# A helical minibinder against a riboflavin biosynthesis protein

The only tryptophan in the target, a riboflavin biosynthesis protein, lies in a helix near its C-terminus. It belongs to a broad binding site in which nonpolar side chains from helices, strands and loops are bordered by charged ones. A 66-residue minibinder was edited against this site, and each variant was compared with the working design, meaning the best one up to that point. All structures and outcomes below are predictions from modelling, untested by experiment.

Target sequence: MKHITDTNITQQQPTAVTIGNFDGLHMGHRALIRLTKQFAKEEDLKSVVLSFSPHPMFVFGRKPDFALVMAPSEKEYMMKKMGVDIYIEYPFNKEFSSMTPEEFACNLIFEQLNCKVLIVGENYKFGKNQSGDYELLKVLGEQRGVKVIYVPSVLFEGDRVSSTRIRQCLKDKNLEEANRMLISPYFILGEVAQGKKLGRTIGFPTVNIKAHTKKLFPPNGVYATQTLHDGKLYYGVTNIGRNPTVDGTTKVVETYLFDFKKMVYGETIQTYFFKFIREEQKFPSVEALREQMERDAESAKKYFASKEYDFWREKQ

Starting binder sequence: MDDDDDLERMMRRLFKQLRKAIKGGSDDGKYRKLINAFFKVVVKKDLFEDPSVFRSPRRRRDRRRR

Predicted structure:
């Protein structure tokens, strides 16, 4: 996969392009990307996913607690896994946001990307003051020999799938609904640091996962999780908590992997979050902590053996 | 063929019908039915799959032949 993070986006080969923030790569995003790949394959084009970095919400500053469902490295990993030919994170700033929709469509997309097919969601807005839409793209495309395809919104349980809806599900402890819309469960991809020594001394060795500072975390507490390491998934329990020695806004992610005895310090691992088990607790003794960690492990094992988890076993 | 190959073939079939619907005119109802069918195949293709077990990795089974 070719990954571009600057303004030098010119393509000599003809392309099929889709555009968006793609935060979370939910079922609606995958629909756009998979359709774009089909046009690319059928019409002998390169597939292009055009995104923006930083996310426009960070540039406009309207929501100070805004956070990403997927960190940049997580989104790049997923784009590569989906087999996208060209992934562009175009530099986004206020100057760029003042571009007219005509300049954006004709100069950036049609001309620089050498676009022959453009795939957009039916609600996509762009350009200065959000003044560009699908109807404008269609008119401009017809003038330039560019096929413009709109994609209707994907529904989940009767309602539109969106990154905003998923962020709300994550905040509300509705992880199962969020994960069904993501179809690849919410995950943290990060470098492993050594976990707390206390966990090791009580038979529950943990590893810390370094996560992106702008990533959206579900509520603090203990979760049933699976961690991908060396092509294998290991069941576990993961705690999301606050770092008491920093400003209290930094999150600590600690995972205990079942039946896992390898040293992974400094490696990158991927932890999927499936089920909220309990809220974060303080313990009066080391023995109380150990007993609760045993119950947490049993709760996770019970969940992974449950009918609720059967949805993820491909029997469906 | 494995399940991924079957889903890829199904995606391609639906895509060809969808492309014809786009080229042949503006029956929005037909387009929406085809695009929704395509989306259902995409969801199945991209669905997370659990190959692991609690104690040790087991040899992967062929899911289509079970």
């Amino acid at each position: 996969m070719k990954h571009i993070t600057d303004t030098n986006i010119t393509q000599q080969q003809p392309t099929a392009v889709t555009i968006g923030n793609f935060d979370g790569l939910h079922m609606g995003h995958r629909a756009l990307i998979r359709l774009t790949k089909q046009f690319a394959k059928e019409e002998d084009l390169k597939s292009v996913v055009l995104s923006f970095s930083p996310h426009p919400m960070f540039v406009f500053g309207r929501k100070p607690d805004f956070a990403l469902v997927m960190a940049p490295s997580e989104k790049e990993y997923m784009m590569k896994k989906m087999g996208v030919d060209i992934y562009i994170e175009y530099p986004f700033n206020k100057e760029f946001s003042s571009m007219t929709p005509e300049e954006f469509a004709c100069n950036l997309i049609f001309e620089q990307l050498n676009c022959k097919v453009l795939i957009v969601g039916e609600n996509y807005k762009f350009g200065k003051n959000q003044s560009g839409d699908y109807e404008l793209l269609k008119v401009l495309g017809e003038q330039r020999g560019v096929k413009v395809i709109y994609v209707p919104s994907v529904l989940f349980e009767g309602d539109r799938v969106s990154s905003t809806r998923i962020r709300q599900c994550l905040k509300d402890k509705n992880l199962e609904e969020a994960n069904r819309m993501l179809i690849s469960p919410y995950f943290i991809l990060g470098e492993v640091a050594q976990g707390k020594k206390l966990g090791r001394t009580i038979g529950f060795p943990t590893v810390n996962i370094k996560a992106h500072t702008k990533k959206l975390f579900p509520p603090n507490g203990v979760y049933a999780t699976q961690t991908l390491h060396d092509g294998k998934l290991y069941y576990g329990v993961t705690n999301i908590g606050r770092n008491p020695t920093v400003d209290g806004t930094t999150k600590v992610v600690e995972t205990y992997l079942f039946d896992f005895k390898k040293m992974v310090y400094g490696e990158t691992i991927q932890t999927y979050f499936f089920k909220f088990i309990r809220e974060e607790q303080k313990f009066p003794s080391v023995e109380a902590l150990r007993e609760q960690m045993e119950r947490d492990a049993e709760s996770a094992k019970k969940y992974f053996a449950s009918k609720e988890y059967d949805f993820w076993r491909e029997k469906q | 063929m494995d399940d991924d190959d079957d889903l890829e073939r199904m995606m391609r079939r639906l895509f060809k019908q969808l492309r014809k619907a786009i080229k042949g005119g503006s029956d929005d109802g037909k387009y929406r039915k085809l695009i929704n069918a395509f989306f259902k195949v995409v969801v199945k293709k991209d669905l997370f799959e659990d190959p692991s077990v609690f104690r040790s990795p087991r040899r992967r089974r062929d899911r289509r032949r079970r």

The binder's second helix supplied most of the starting interface. Its Y31, I35, F38 and F39 lay against target residues A31 to Q38 and Y150 to V154, while its L47 reached the tryptophan, W312. From the first helix, F15 packed against target L35, Q38, F39 and E42. Edits always refer to binder residues.

## The C-terminal region and the central contacts

The F54L/R66Q variant's predicted affinity was about the same as that of the working design, so it was not retained. Binder F54, late in helix 2, had rested on target Y235, whereas the smaller leucine found no lasting partner. Position 66, the binder's last residue, had no stable contact in either form. The Y235 contact apparently contributed little.

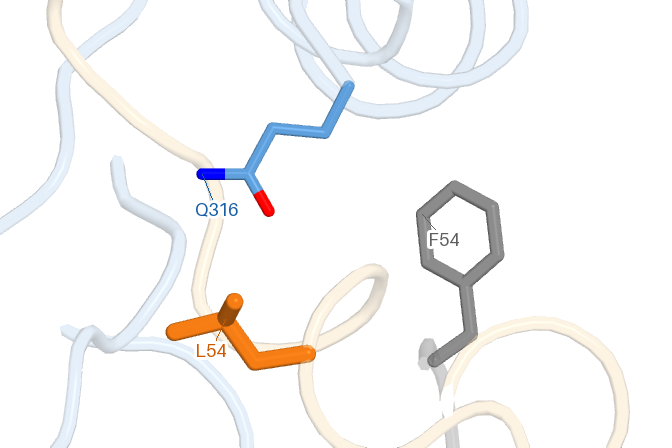
F54L near target Q316, with the old binder overlaid on the new pose; in all close-ups the old side chain is gray, the new one orange and target residues blue. Each close-up shows one of several predicted models, with close polar atoms joined by dashes; a bond that most other predictions lack is treated as absent in the text.

Modelled binding after R66Q alone was on par with that of the working design, which stayed in place. Neither arginine nor glutamine engaged the target, consistent with a free chain end whose charge mattered little.

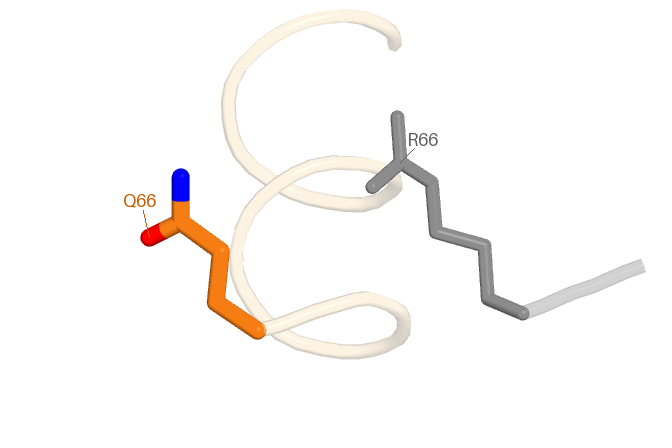
R66Q, with the old binder overlaid on the new pose and no target residue near enough to draw.

For F39Y/R55I, the computed outcome was negative for binding, and the pair was discarded. Binder F39, in the middle of helix 2, had packed against target A31, V151 and V154, and tyrosine kept only A31 and V154. In the following loop, where R55 had been unengaged, I55 packed against target L233 and Y235 and formed a backbone hydrogen bond to Q226. The binder moved, separating its F38 from target Q38 and its F54 from target Y235. A hydroxyl may fit poorly in the nonpolar surroundings of position 39, although either edit could have caused the decline.

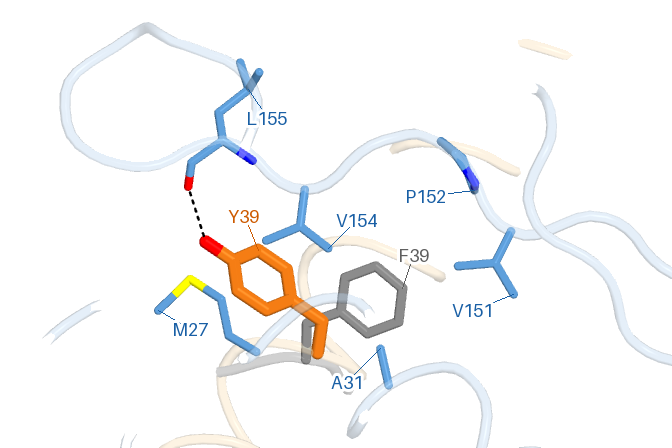
F39Y among target M27, A31, V151, P152, V154 and L155.

The K16H/R63N variant was judged equivalent in predicted binding and was set aside. Binder K16 in helix 1 had only grazed target E42, as had R63 in helix 3 with target E314. Both marginal contacts disappeared, along with that between binder F38 and target Q38. These two positive charges seemed too loosely engaged to matter.

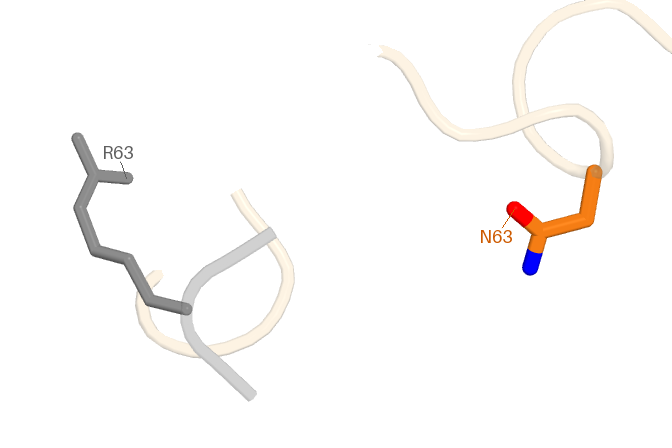
R63N, with the old binder overlaid on the new pose and no target residue within drawing range.

## Along the second helix

In the model, D28E appeared neutral and was not kept. Near the start of helix 2, glutamate made the same hydrogen bond to target Y150 as aspartate had, suggesting that a carboxylate of either length could reach it. The contact between binder F54 and target Y235 was lost without evident cost.

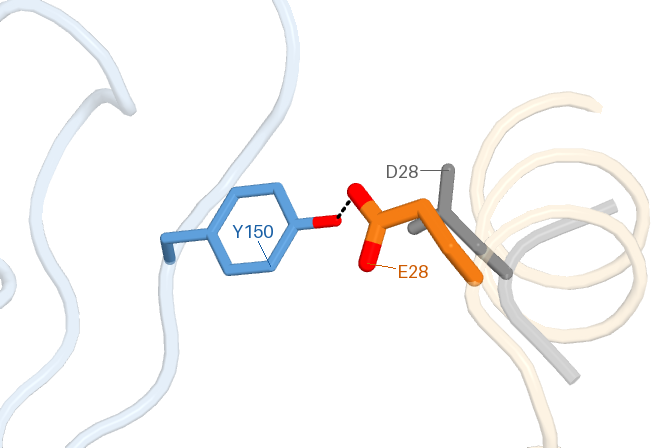
D28E beside target Y150.

I22V/I35R severely impaired predicted binding and was rejected. Shortening I22 in helix 1 removed its contact with target I149. In helix 2, I35 had lain against target L35 and P152, and arginine retained only P152. The pose changed, and the binder also lost the D28 hydrogen bond and Y31 packing to target Y150, as well as the R32 salt bridge to target E122. Placing a charge among nonpolar side chains plausibly dislodged this end of the helix, but the lost packing at position 22 may have shared the blame.

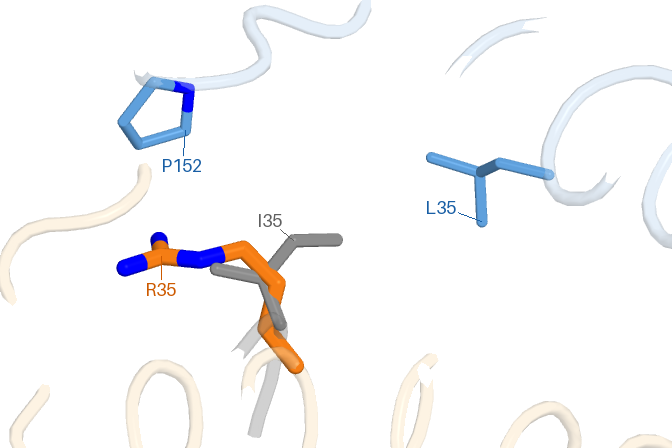
I35R next to target L35 and P152.

The L47Y variant's computed affinity was seemingly unchanged, and leucine stayed. Tyrosine preserved the leucine's contacts with target I183, F311 and W312, and added packing on K315 and a hydrogen bond to the backbone of R180. As the binder repositioned, its I35 gained target V151 while its F38 lost target R34. The site thus accommodated an aromatic ring, though with no net benefit here.

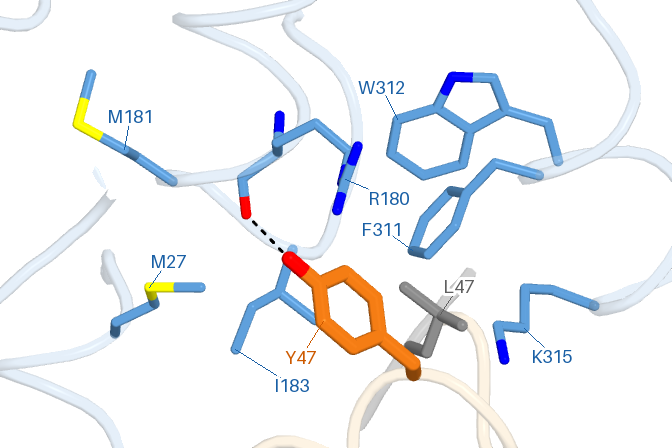
L47Y with target R180, I183, F311, W312 and K315 among its neighbors.

Predicted binding after R12L/D50F matched that of the working design, and neither edit was carried forward. In helix 1, leucine removed a positive charge close to target K41 and packed against target E42. In helix 2, the previously unengaged D50 became a phenylalanine touching target P185, Q226, L233, Y272 and F274, and the pose shifted. Relieving repulsion and covering a largely nonpolar patch both look favorable, so the contacts do not explain the flat result.

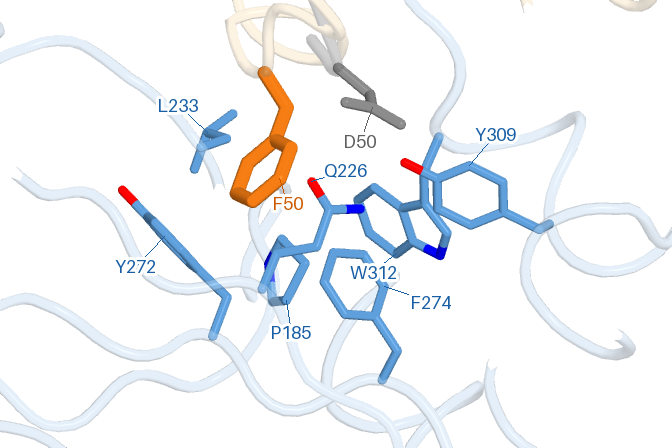
D50F facing target P185, Q226, L233, Y272 and F274.

For V43I, the computed outcome was positive for binding, and this variant became the working design. Valine in helix 2 had touched target I183, whereas isoleucine reached target M27 and V154. Elsewhere, binder I35 gained target V151, binder F39 gained target L35, and binder V53 met target K315. The extra carbon probably filled the nonpolar space better and helped seat the neighboring helical turns.

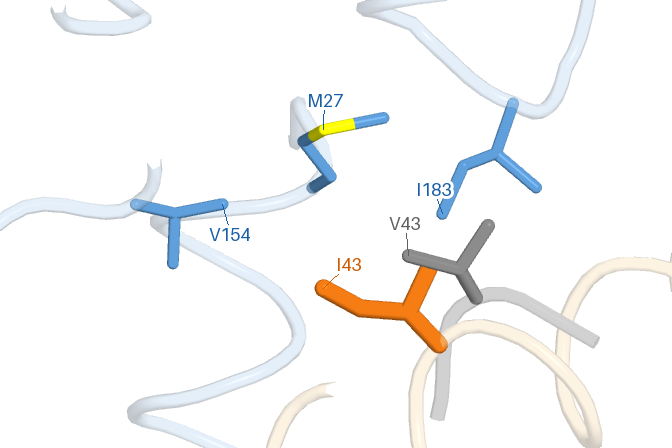
V43I among target M27, V154 and I183.

R32F was judged no different in predicted binding from the new working design and was not adopted. Early in helix 2, it exchanged a salt bridge with target E122 for ring packing against target Y150 and P152. Binder I35 picked up target L35, while binder V53 left target K315. Charge pairing and nonpolar contact seemed roughly interchangeable at this edge.

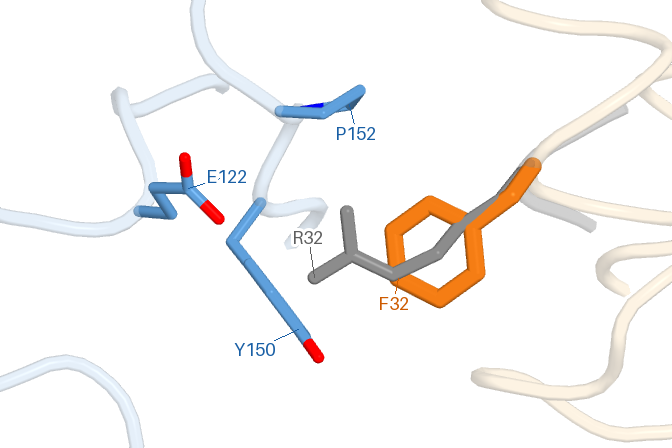
R32F near target E122, Y150 and P152.

L47F/P51S appeared to boost binding in the model, and both edits joined V43I in the working design. Binder L47 had by now been packing against target I183, F311 and K315, with a backbone hydrogen bond to K315. Phenylalanine gave up K315 and engaged I183, F311 and W312. Binder P51 had touched target K81, whereas serine only brushed W312. Further along, binder V53 moved from target K315 to L233, and binder F54 reached target W312. Packing of binder D46 on target R30 and of binder S52 on target Y272 was lost.

The phenyl ring may suit the target's aromatic pair, and removing a proline may have let the end of helix 2 settle. Neither edit was tested alone, and tyrosine at position 47 had earlier brought no predicted gain, so the improvement cannot be assigned to the ring.

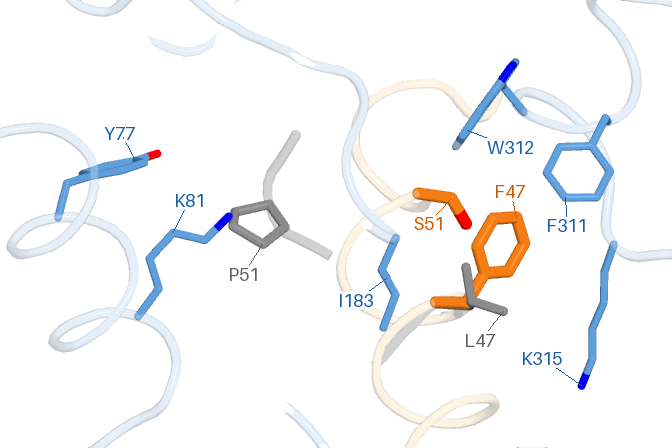
L47F/P51S with target K81, I183, F311, W312 and K315 nearby.

## The first helix and the chain ends

R19A did not move predicted binding and was left out. This helix 1 arginine had packed against target F39 and formed salt bridges with target E42 and E43, none of which alanine replaced. Exposed salt bridges often yield little because the charges are already well hydrated, which may explain the tolerance.

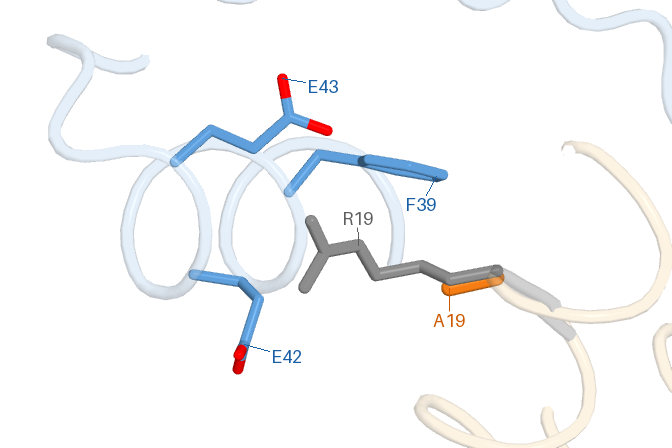
R19A opposite target F39, E42 and E43.

The D3E/D28E variant's modelled affinity was seemingly the same as that of the working design, which was retained. Near the binder's N-terminus, position 3 traded a fleeting contact with target K315 for one with target Q316. Binder D28 had no stable partner in this background, and glutamate restored the hydrogen bond to target Y150. That bond evidently added little.

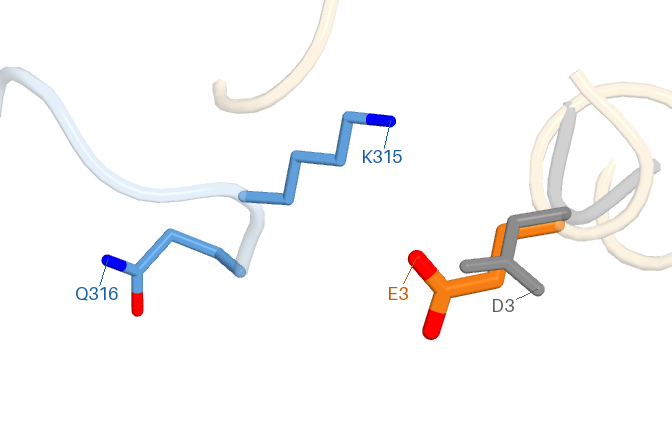
D3E near target K315 and Q316.

Computed binding after R19A/R66Q was level with that of the working design, and the pair was not taken up. Alanine again gave up the contacts with target F39, E42 and E43, while binder position 66 remained unengaged. The result agreed with those of the two single edits.

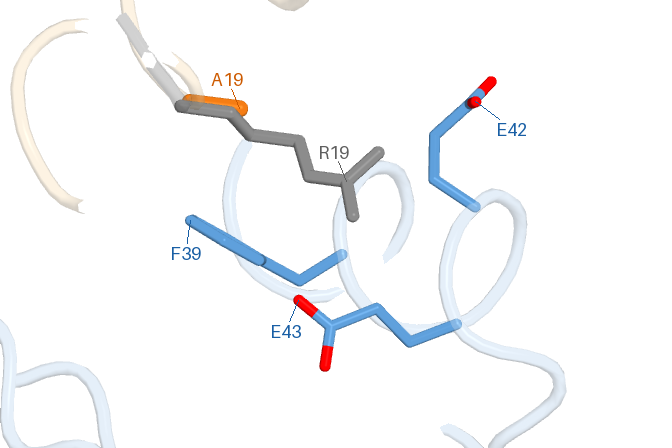
R19A, from the R19A/R66Q variant, with target F39, E42 and E43.

## The nonpolar face and its borders

For F38K/F47A, the computed outcome was strongly negative, and the variant was dropped. In helix 2, F38 had covered target R34, L35 and Q38, and F47 had covered target I183, F311 and W312. With one ring replaced by a charged chain and the other cut back to a methyl group, the binder could no longer be placed reliably on the target. The loss of two separate packing sites was the likely cause, though their individual shares are unknown.

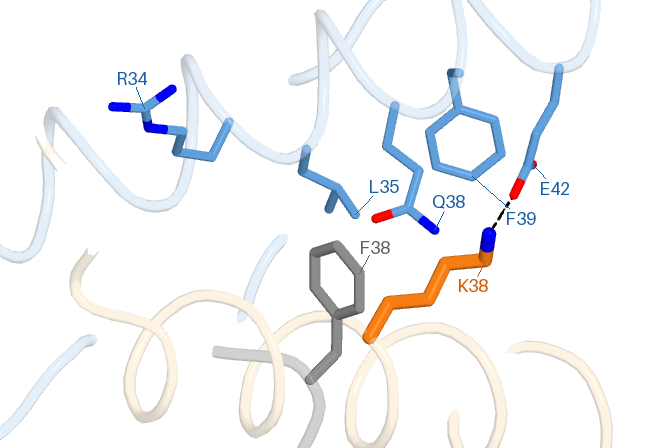
F38K with target R34, L35, Q38, F39 and E42.

V53L was judged comparable in predicted binding, so valine remained. Late in helix 2, leucine kept the contact with target L233 and extended to target Y272, while binder I43 gained target A31. There was apparently room for a larger side chain at this border, but little reward for it.

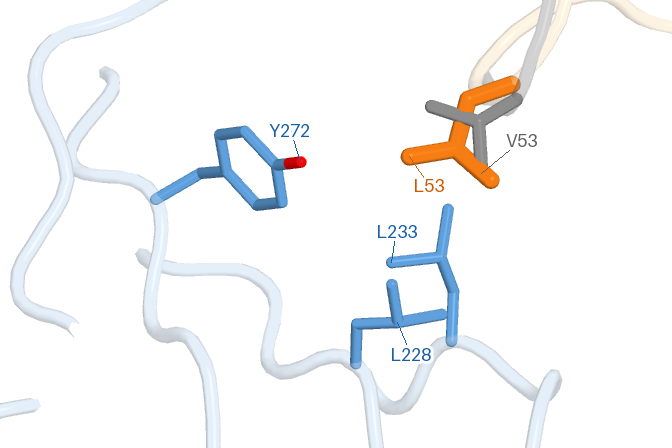
V53L beside target L228, L233 and Y272.

R19Q/R32M appeared neutral in the model and was not incorporated. Glutamine replaced the salt bridges and packing of binder R19 with a hydrogen bond to target E43. Methionine replaced the salt bridge from binder R32 to target E122, and its hydrogen bond to target Y150, with packing on Y150 and P152. Binder I43 again gained target A31. As with the earlier edits at these positions, neither arginine seemed essential.

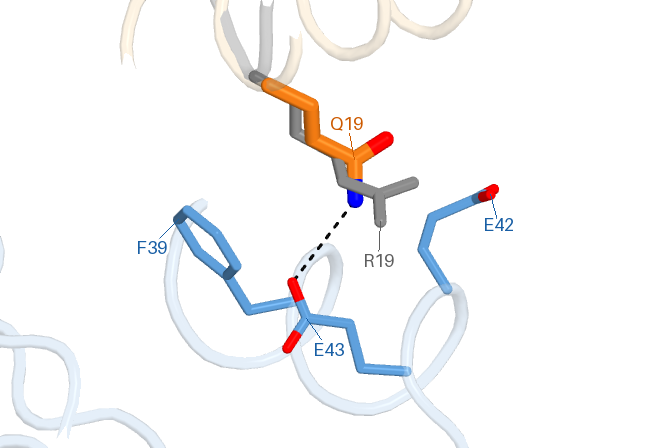
R19Q facing target F39, E42 and E43.

## The resulting interface

The best design overall carried V43I/L47F/P51S. It was predicted to bind far better than the starting design, and its interface was modelled with confidence.

Final binder sequence: MDDDDDLERMMRRLFKQLRKAIKGGSDDGKYRKLINAFFKVVIKKDFFEDSSVFRSPRRRRDRRRR

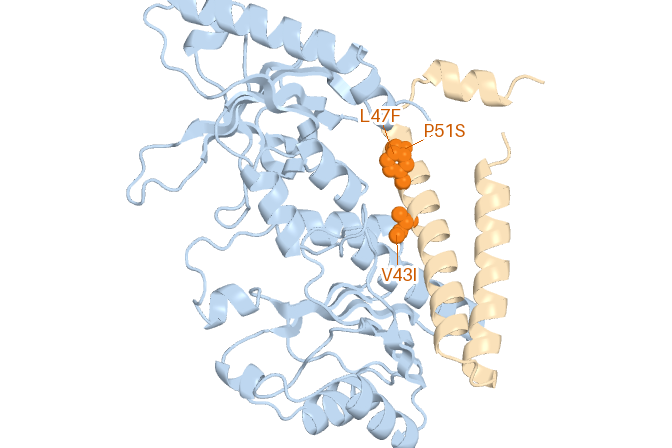
The final complex, with the target in pale blue, the binder in pale orange and the side chains that differ from the start as orange spheres.

The predictions favor a continuous nonpolar face along helix 2. In the best design, I35, F38 and F39 covered the surface around target L35, V151 and V154, I43 reached target M27 and V154, and F47 met target I183, F311 and W312. Isoleucine over valine at position 43 was the only gain traced to a single edit. Phenylalanine at 47 was favored together with serine at 51, and in that design binder F54 lay on the patch around target L233, Y272, F274 and W312.

Binder F15 and Y31 flanked this face, and binder D46 paired with target R30 and R34, but these positions were never varied. The model was indifferent to the substitutions tried at binder positions 19, 28, 32 and 53 and at the chain ends, where adding or removing contacts changed little.

The predictions argue against putting charge at binder positions 35 or 38, shortening the side chains at 22 or 47, and, more tentatively, adding a hydroxyl at 39 or an isoleucine at 55. Each of these cautions comes from a paired edit. Together, the results suggest that this target rewards well-fitted hydrophobic packing at the center more than additional contacts at the rim.